# Design review: a nanobody against an Algoriphagus RelE/ParE family toxin

A phenylalanine in a helical stretch of the target lies against the starting nanobody's CDR1, CDR2 and framework all at once. That target is a RelE/ParE family toxin from a type II toxin-antitoxin system of Algoriphagus. The structures and binding effects described here are all computed, and none has been measured.

Target sequence: MKVVITKQALESLKDTLDFYIKEVGIPKVTVRKIKSNLLASCKKLSSEPFLGQEEPMLSFLNLGHRRIIEGNFKIVYRVVENQVIVTDFFDTRRNPSKTKV

Starting nanobody: QVQLQESGGGLVQAGGSLRLSCAASGNISINAVTGWYRQAPGKEREFVAGIRSSTITAYADSVKGRFTISRDNAKNTVYLQMNSLKPEDTAVYYCAVFLHPFPPSESGSAYWGQGTQVTVSS

Predicted structure:
């Protein structure tokens, strides 16, 4: 099954990783590793699109949101029209003020 | 763009009532979905109540029969009437507005207010 990462999900991830570098002071090599691990976890969904559980925060929307956990992140996705659509990368330690759905 | 303002929080004795308001500014579609969420210290943010359409509502099991969500479209405001409050209801309450994904290959938008504190004393 094809995995598509939305531009909004990529922007969300970039914002968080930029915050890690600029404000937290995490080394760039460590941040690149975090990104690589997240993308590798997304790739697993191509063969296991229902690996993630339903996302409790979003189940009310009735839009089929699921999640998998990688490190401190939730990878939020939907299965739509025979595709995996990754809608957000959410750092579970941060305020969800910019969650994507 | 949508901006949300919660109000109506405060300190109340157990068994009391509060009504929270979520006023939205900007152009909100009739298809917008609004939810109330809460977060207690040291806990994850959890769903409380939501309104998906003019008549479709949902509630967390812990608040069913005590809380009522409603919408006033003329005022662009969603309310959460909270009755029979318990100390366990103590949390920061957030409203959120969700816009449907379009096209399906994109993310939908979610907008959050800054929260209003509800404290229920025993």
């Amino acid at each position: 099954m094809k995995v598509v990462i939305t531009k909004q999900a990529l922007e969300s991830l970039k914002d968080t990783l930029d915050f890690y570098i600029k404000e937290v002071g995490i080394p760039k090599v460590t941040v690149r590793k975090i990104k690589s691990n997240l993308l590798a976890s997304c790739k697993k969904l191509s063969s296991e699109p229902f690996l993630g559980q339903e996302e409790p925060m979003l189940s009310f929307l009735n839009l089929g949101h699921r999640r998998i956990i990688e490190g401190n992140f939730k990878i939020v996705y939907r299965v739509v029209e025979n595709q995996v659509i990754v809608t957000d990368f959410f750092d579970t330690r941060r305020n969800p003020s910019k969650t994507k759905v | 763009q949508v901006q949300l303002q919660e109000s109506g929080g405060g300190l109340v004795q157990a068994g009391g009532s509060l009504r929270l308001s979520c006023a939205a500014s900007g152009n909100i579609s009739i298809n917008a979905v609004t939810g109330w969420y809460r977060q207690a210290p040291g806990k994850e943010r959890e769903f409380v109540a939501g309104i998906r359409s003019s008549t479709i509502t949902a509630y967390a099991d812990s608040v069913k029969g005590r809380f009522t969500i409603s919408r006033d479209n003329a005022k662009n405001t969603v309310y959460l009437q909270m009755n029979s409050l318990k100390p366990e209801d103590t949390a920061v309450y957030y409203c959120a507005v969700f816009l449907h994904p379009f096209p399906p290959s994109e993310s939908g938008s979610a907008y959050w207010g800054q929260g209003t504190q509800v404290t229920v004393s025993s």

Numbering is sequential along each chain and follows no antibody scheme. The phenylalanine, target F60, meets binder V33, F47, R52 and A58. The binder's framework also covers target M57, while CDR3 reaches target L58, L61 and L63, the patch around T6 and T87, and the C-terminal V101. Each variant is made from and compared with the working design, the best so far, which changes only when a mutation is said to be kept.

## CDR3 and the hydrophobic patch around target F60

P104D replaces a CDR3 proline that grazes target R78, V80 and I85. The mutation is predicted to diminish binding sharply, and no reliable bound structure emerges. Although aspartate could in principle pair with target R78, the loop may depend on proline's rigidity.

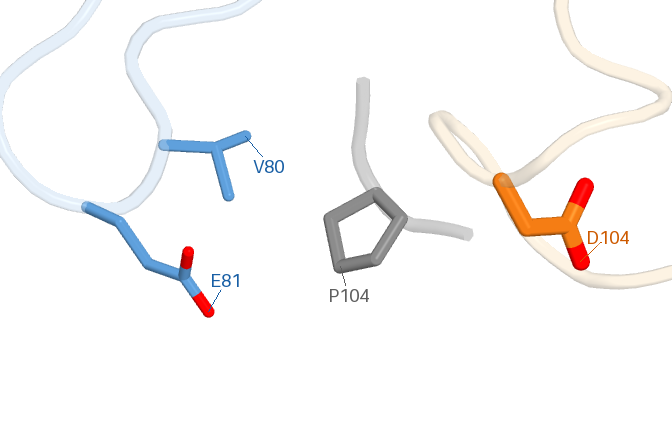
P104D overlaid on the earlier pose, with the old side chain gray, the new one orange, and target V80 and E81 blue. Only one of the repeated predictions is pictured each time, with dashes for its possible hydrogen bonds; the discussion ignores those that don't recur across predictions.

P101W puts tryptophan in place of another CDR3 proline, one in marginal contact with target L63, R78 and V101. This is predicted to boost binding, and the variant is kept as the working design. Binder W101 lies against target L61, L63, H65 and V101, suggesting that its broad ring covers a mostly hydrophobic surface that proline hardly reaches.

Elsewhere, binder E44 gains salt bridges with target R67 and K74, though it also nears the like charge of target E55. Binder R52 loses its packing with target F60, as does binder H100 with target L63.

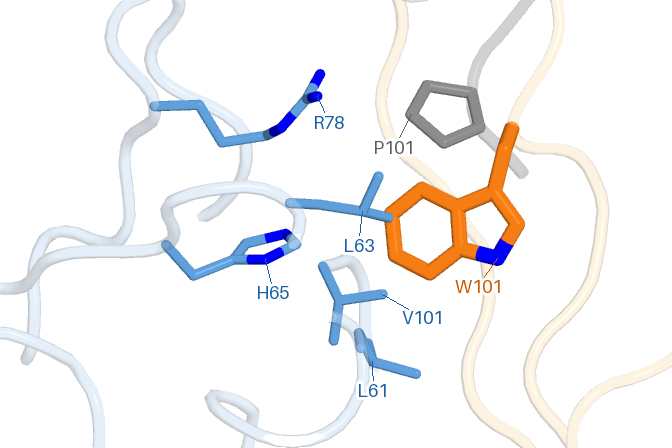
P101W among target L61, L63, H65, R78 and V101.

In CDR2, G50V adds a side chain where glycine only brushes target F60. Predicted binding is greatly diminished, and the nanobody cannot be placed with confidence. Glycine may leave room that the target's ring needs.

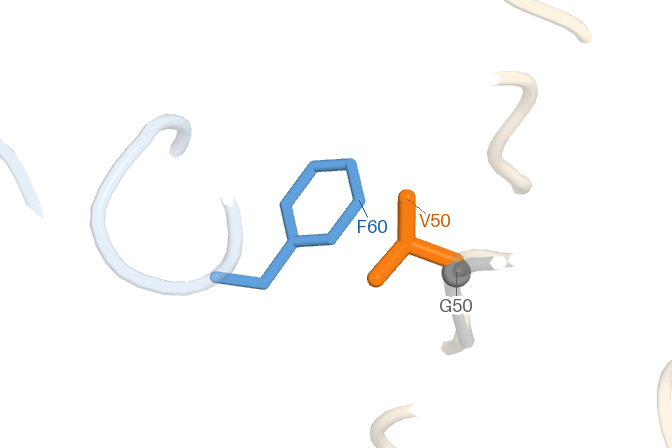
G50V beside target F60, overlaid on the earlier pose.

Binder S109 in CDR3 hydrogen-bonds to target K100, and S109G removes its side chain. The change is predicted to diminish binding severely, leaving no dependable model of the complex. Loss of the hydrogen bond is a plausible cause, perhaps compounded by a looser backbone.

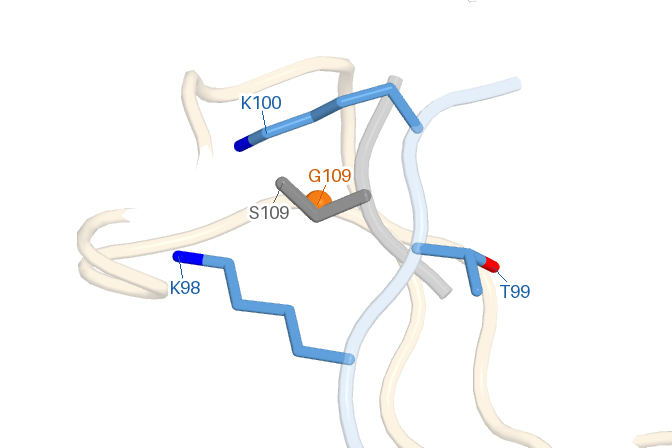
S109G near target K98, T99 and K100, overlaid on the earlier pose.

F98L shrinks a CDR3 residue that rests against target L58, F60 and L61. Binding is predicted to diminish steeply, and the bound arrangement becomes uncertain. Leucine is still hydrophobic but probably cannot span this patch as the aromatic ring does.

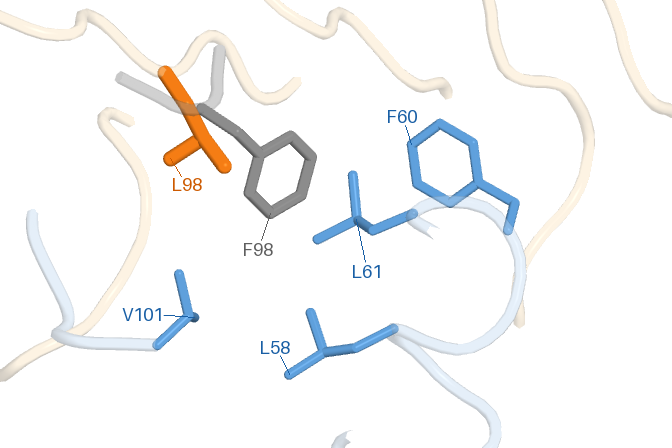
F98L with target L58, F60, L61 and V101, overlaid on the earlier pose.

W101V trades the binder tryptophan lying on target L61, L63, H65 and V101 for a small branched residue. Modelled binding diminishes markedly, with no convincing pose. Valine likely lacks the reach to cover that surface.

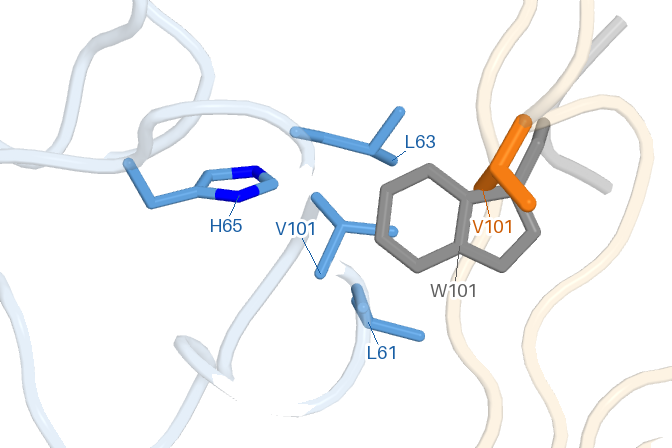
Binder mutation W101V facing target L61, L63, H65 and V101.

## The CDR3 rim and the edge of CDR2

S109K exchanges the binder serine bonded to target K100 for lysine. It is predicted to diminish binding heavily, and the complex is left unresolved. Repulsion from target K98 and K100 may contribute, but since glycine also fares poorly, the simpler inference is that the serine hydroxyl matters.

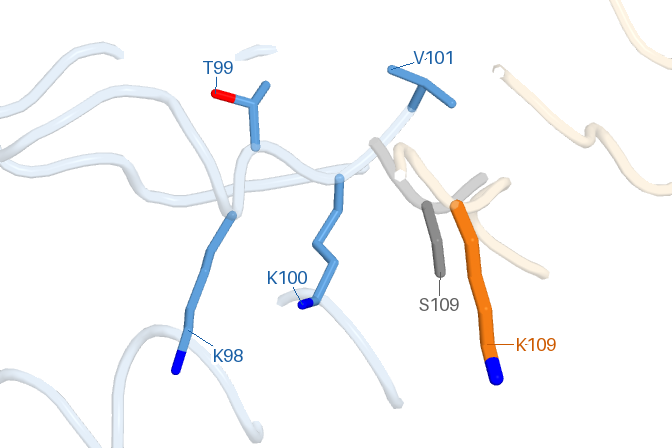
S109K alongside target K98, T99, K100 and V101.

E106R reverses the charge of a CDR3 residue that lightly touches target T6 and Q8. The prediction is for much diminished binding, without a trustworthy pose. Such faint contacts do not explain the result, though added positive charge may suit this lysine- and arginine-rich site poorly.

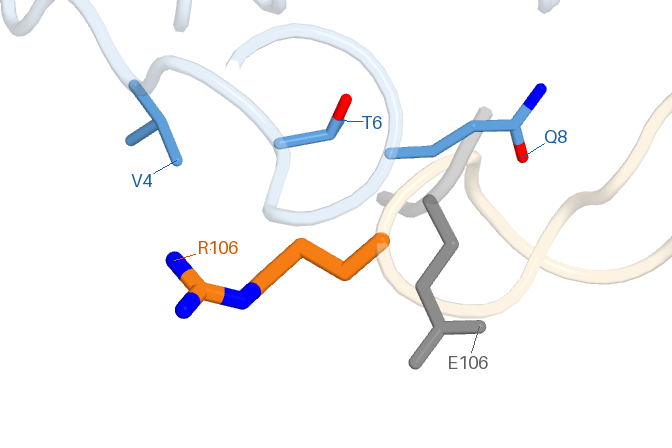
E106R near target V4, T6 and Q8.

I51K places lysine at a CDR2 position that scarcely reaches target F60. The mutation is predicted to boost binding and is kept, joining P101W in the working design. Binder K51 has no more than a glancing contact either, but its neighbor R52 now packs against target F60 and L61, while binder W101 loses its packing with target H65. The benefit seems indirect, perhaps arising from a shift in CDR2.

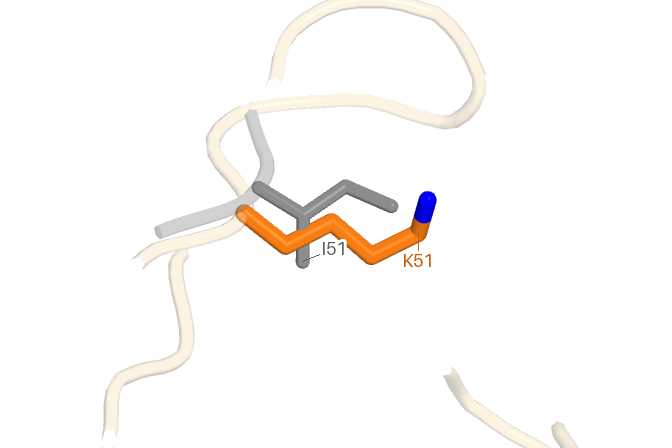
I51K, with no target residue close enough to be drawn.

## CDR3 against target V101, T6 and T87

W101M substitutes a flexible chain for the binder ring that now covers target L61, L63 and V101. Computed binding is strongly diminished, and no clear pose is found. Taken with proline and valine, methionine suggests that this position needs a broad, flat surface as well as hydrophobicity.

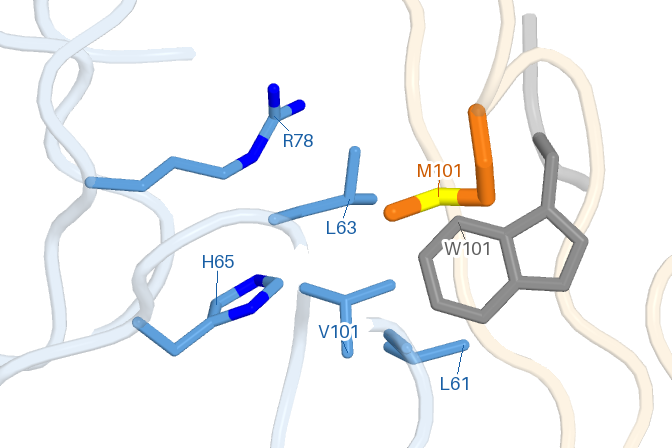
W101M among target L61, L63, H65, R78 and V101.

Binder G108 shares a backbone hydrogen bond with target V101, and G108F gives it a bulky ring. This is predicted to diminish binding drastically, with the nanobody's placement left in doubt. The close backbone approach may require glycine's small size or conformational freedom.

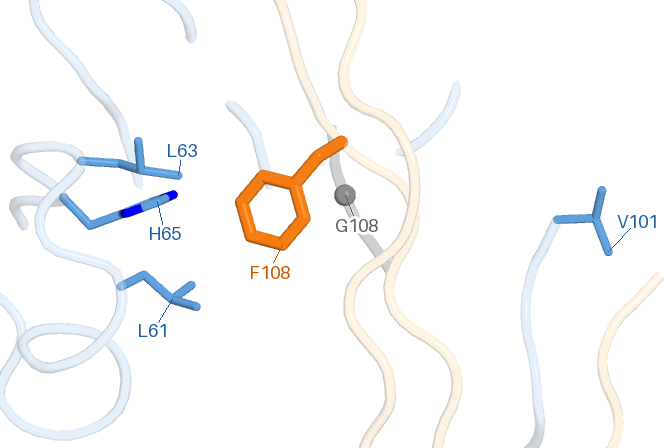
G108F near target L61, L63, H65 and V101.

S107T adds a methyl group to a binder serine that hydrogen-bonds to target T6 and the T87 backbone and packs against target Q8 and T87. Small as it is, the mutation is predicted to diminish binding greatly. Threonine touches target T87 and K100 but loses the hydrogen bonds and the Q8 contact. Its branch probably keeps the hydroxyl from seating.

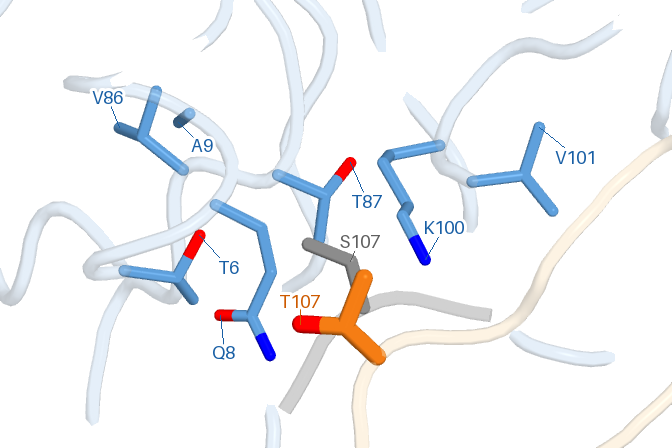
S107T with nearby target residues including T6, Q8, T87 and K100.

S107Y puts tyrosine at the same binder position, where serine nestles among target T6, Q8 and T87. Here too, predicted binding diminishes sharply, this time without a credible complex. The hydroxyl now sits at the end of a ring, presumably too far out for a niche that suits serine.

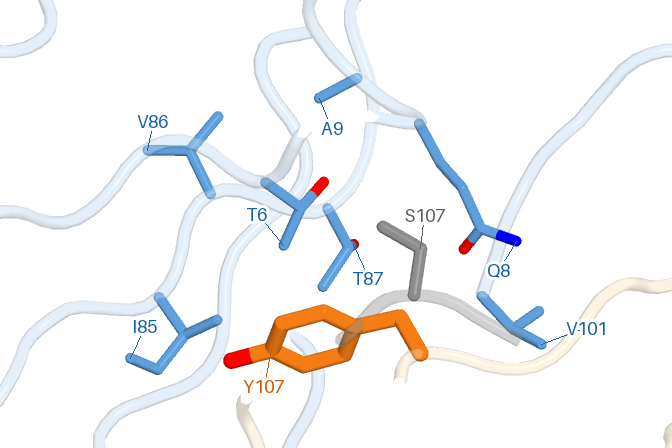
S107Y with nearby target residues including T6, Q8, I85 and T87.

## The CDR2 face and the flanks of CDR3

G50I introduces isoleucine at the binder glycine that skims target F60. Binding is expected to diminish severely, and the model offers no firm placement. As with valine, a branched side chain likely crowds the space around F60.

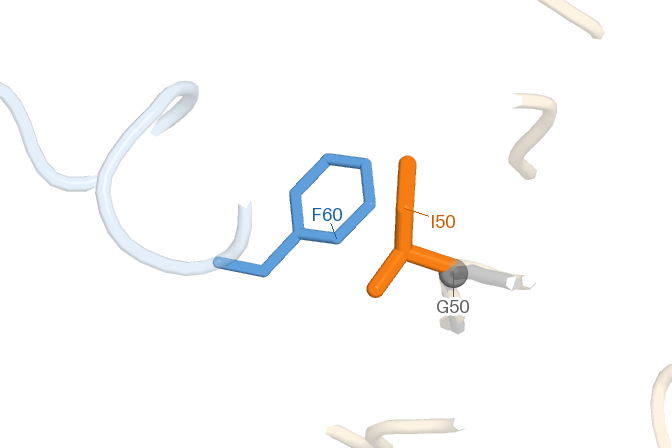
G50I beside target F60, overlaid on the earlier pose.

Y111R replaces a CDR3 tyrosine that both hydrogen-bonds to and lies against target K98. The variant shows greatly diminished predicted binding and no reliable pose. Arginine probably gives up the aromatic packing while setting a positive charge beside the lysine.

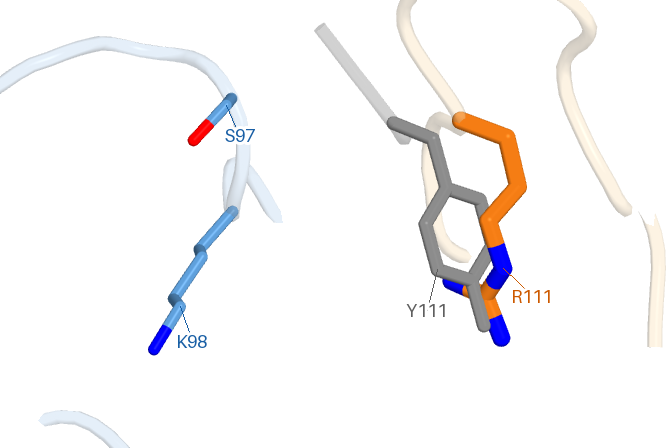
Y111R next to target S97 and K98.

Binder R52 rests on target F60 and L61 and hydrogen-bonds to the L61 backbone. R52E, a charge reversal, is predicted to diminish binding steeply, leaving the bound geometry unclear. Glutamate is shorter and cannot donate a hydrogen bond to a backbone carbonyl, which may account for the loss.

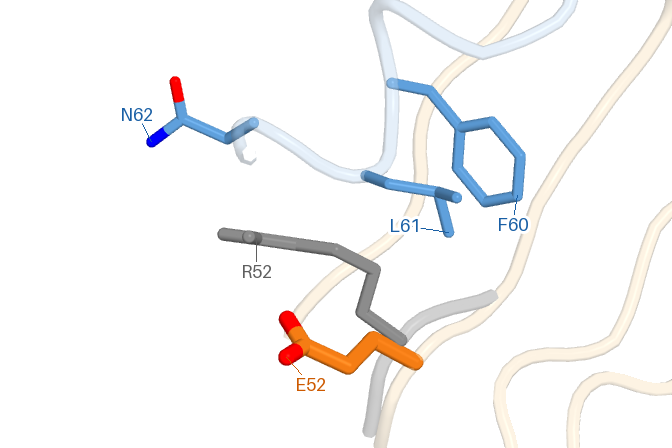
R52E near target F60, L61 and N62, overlaid on the earlier pose.

Y111I swaps the binder tyrosine engaging target K98 for an aliphatic residue. Modelled binding is much diminished. Isoleucine makes no lasting target contact, and neighboring binder W112 loses its hydrogen bonds to target S97 and T99. Binder R45 also shifts its packing from target M57 to P96. With the arginine result, this suggests that tyrosine holds the end of CDR3 against the target's tail.

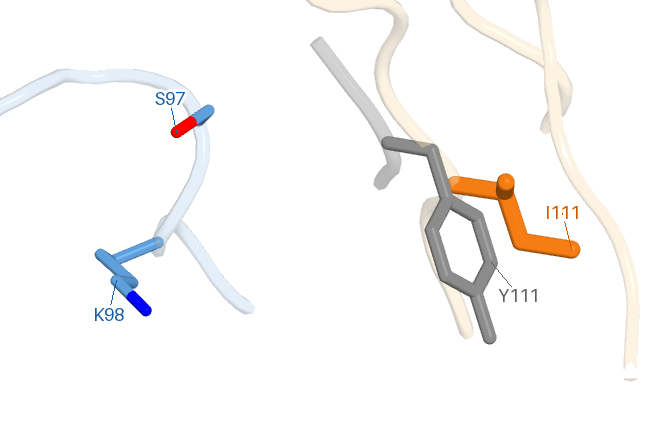
Y111I next to target S97 and K98.

P104E changes the binder proline whose backbone now hydrogen-bonds to target R78. It is predicted to diminish binding by a wide margin. Glutamate finds no stable partner, and binder S107 loses its packing with target Q8 and its hydrogen bonds to target T6 and T87. Both acidic substitutions fit the idea that proline shapes the loop to position S107.

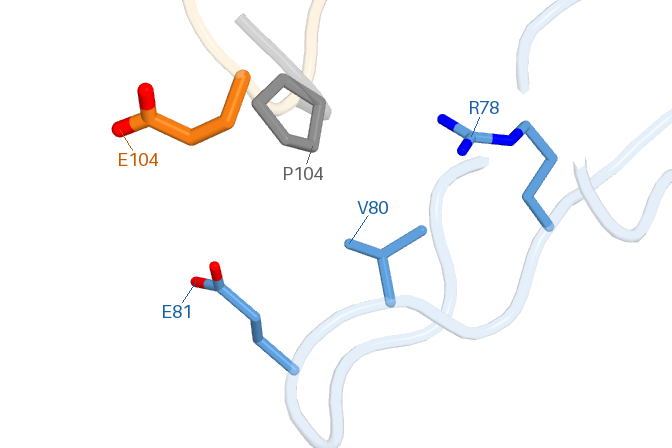
P104E near target R78, V80 and E81.

## The interface as a whole

The best design carries P101W and I51K. Together they are predicted to boost binding greatly over the starting nanobody, although confidence in the modelled interface is only moderate.

Final nanobody: QVQLQESGGGLVQAGGSLRLSCAASGNISINAVTGWYRQAPGKEREFVAGKRSSTITAYADSVKGRFTISRDNAKNTVYLQMNSLKPEDTAVYYCAVFLHWFPPSESGSAYWGQGTQVTVSS

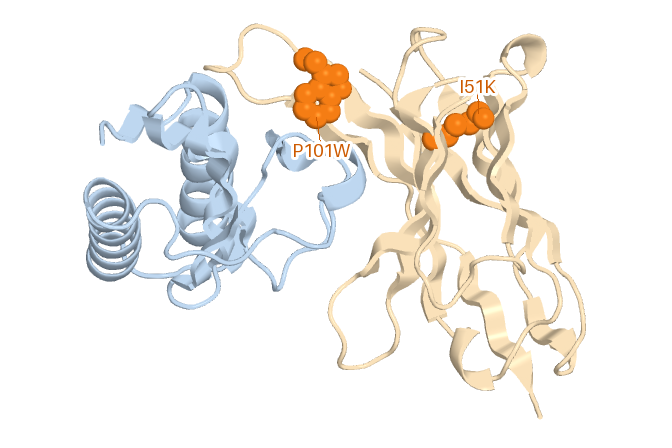
The final complex, with the target pale blue, the binder pale orange and the mutated side chains K51 and W101 as orange spheres.

The predictions favor broad aromatic cover of the target's hydrophobic patch, with binder F98 on target L58, F60 and L61, and binder W101 on target L61, L63 and V101. Around target F60, they favor binder V33, F47 and R52, with glycine leaving room at position 50 and lysine at 51 apparently helping indirectly.

The polar contacts appear to need a close fit: binder S107 against target T6 and T87, supported by binder P104, and binder G108 through W112 hydrogen-bonded along the target's tail, with serine at 109 and tyrosine at 111. In the framework, binder E44 pairs with target R67 and K74, while binder Y37, R45 and Y94 engage the surface formed by target M57 and N95, though no variant tests these positions.

The predictions argue against smaller aliphatic residues at binder positions 98 and 101, added bulk at 50, 107 or 108, acidic residues at 104, charge reversal at 52 or 106, and giving up S109 or Y111.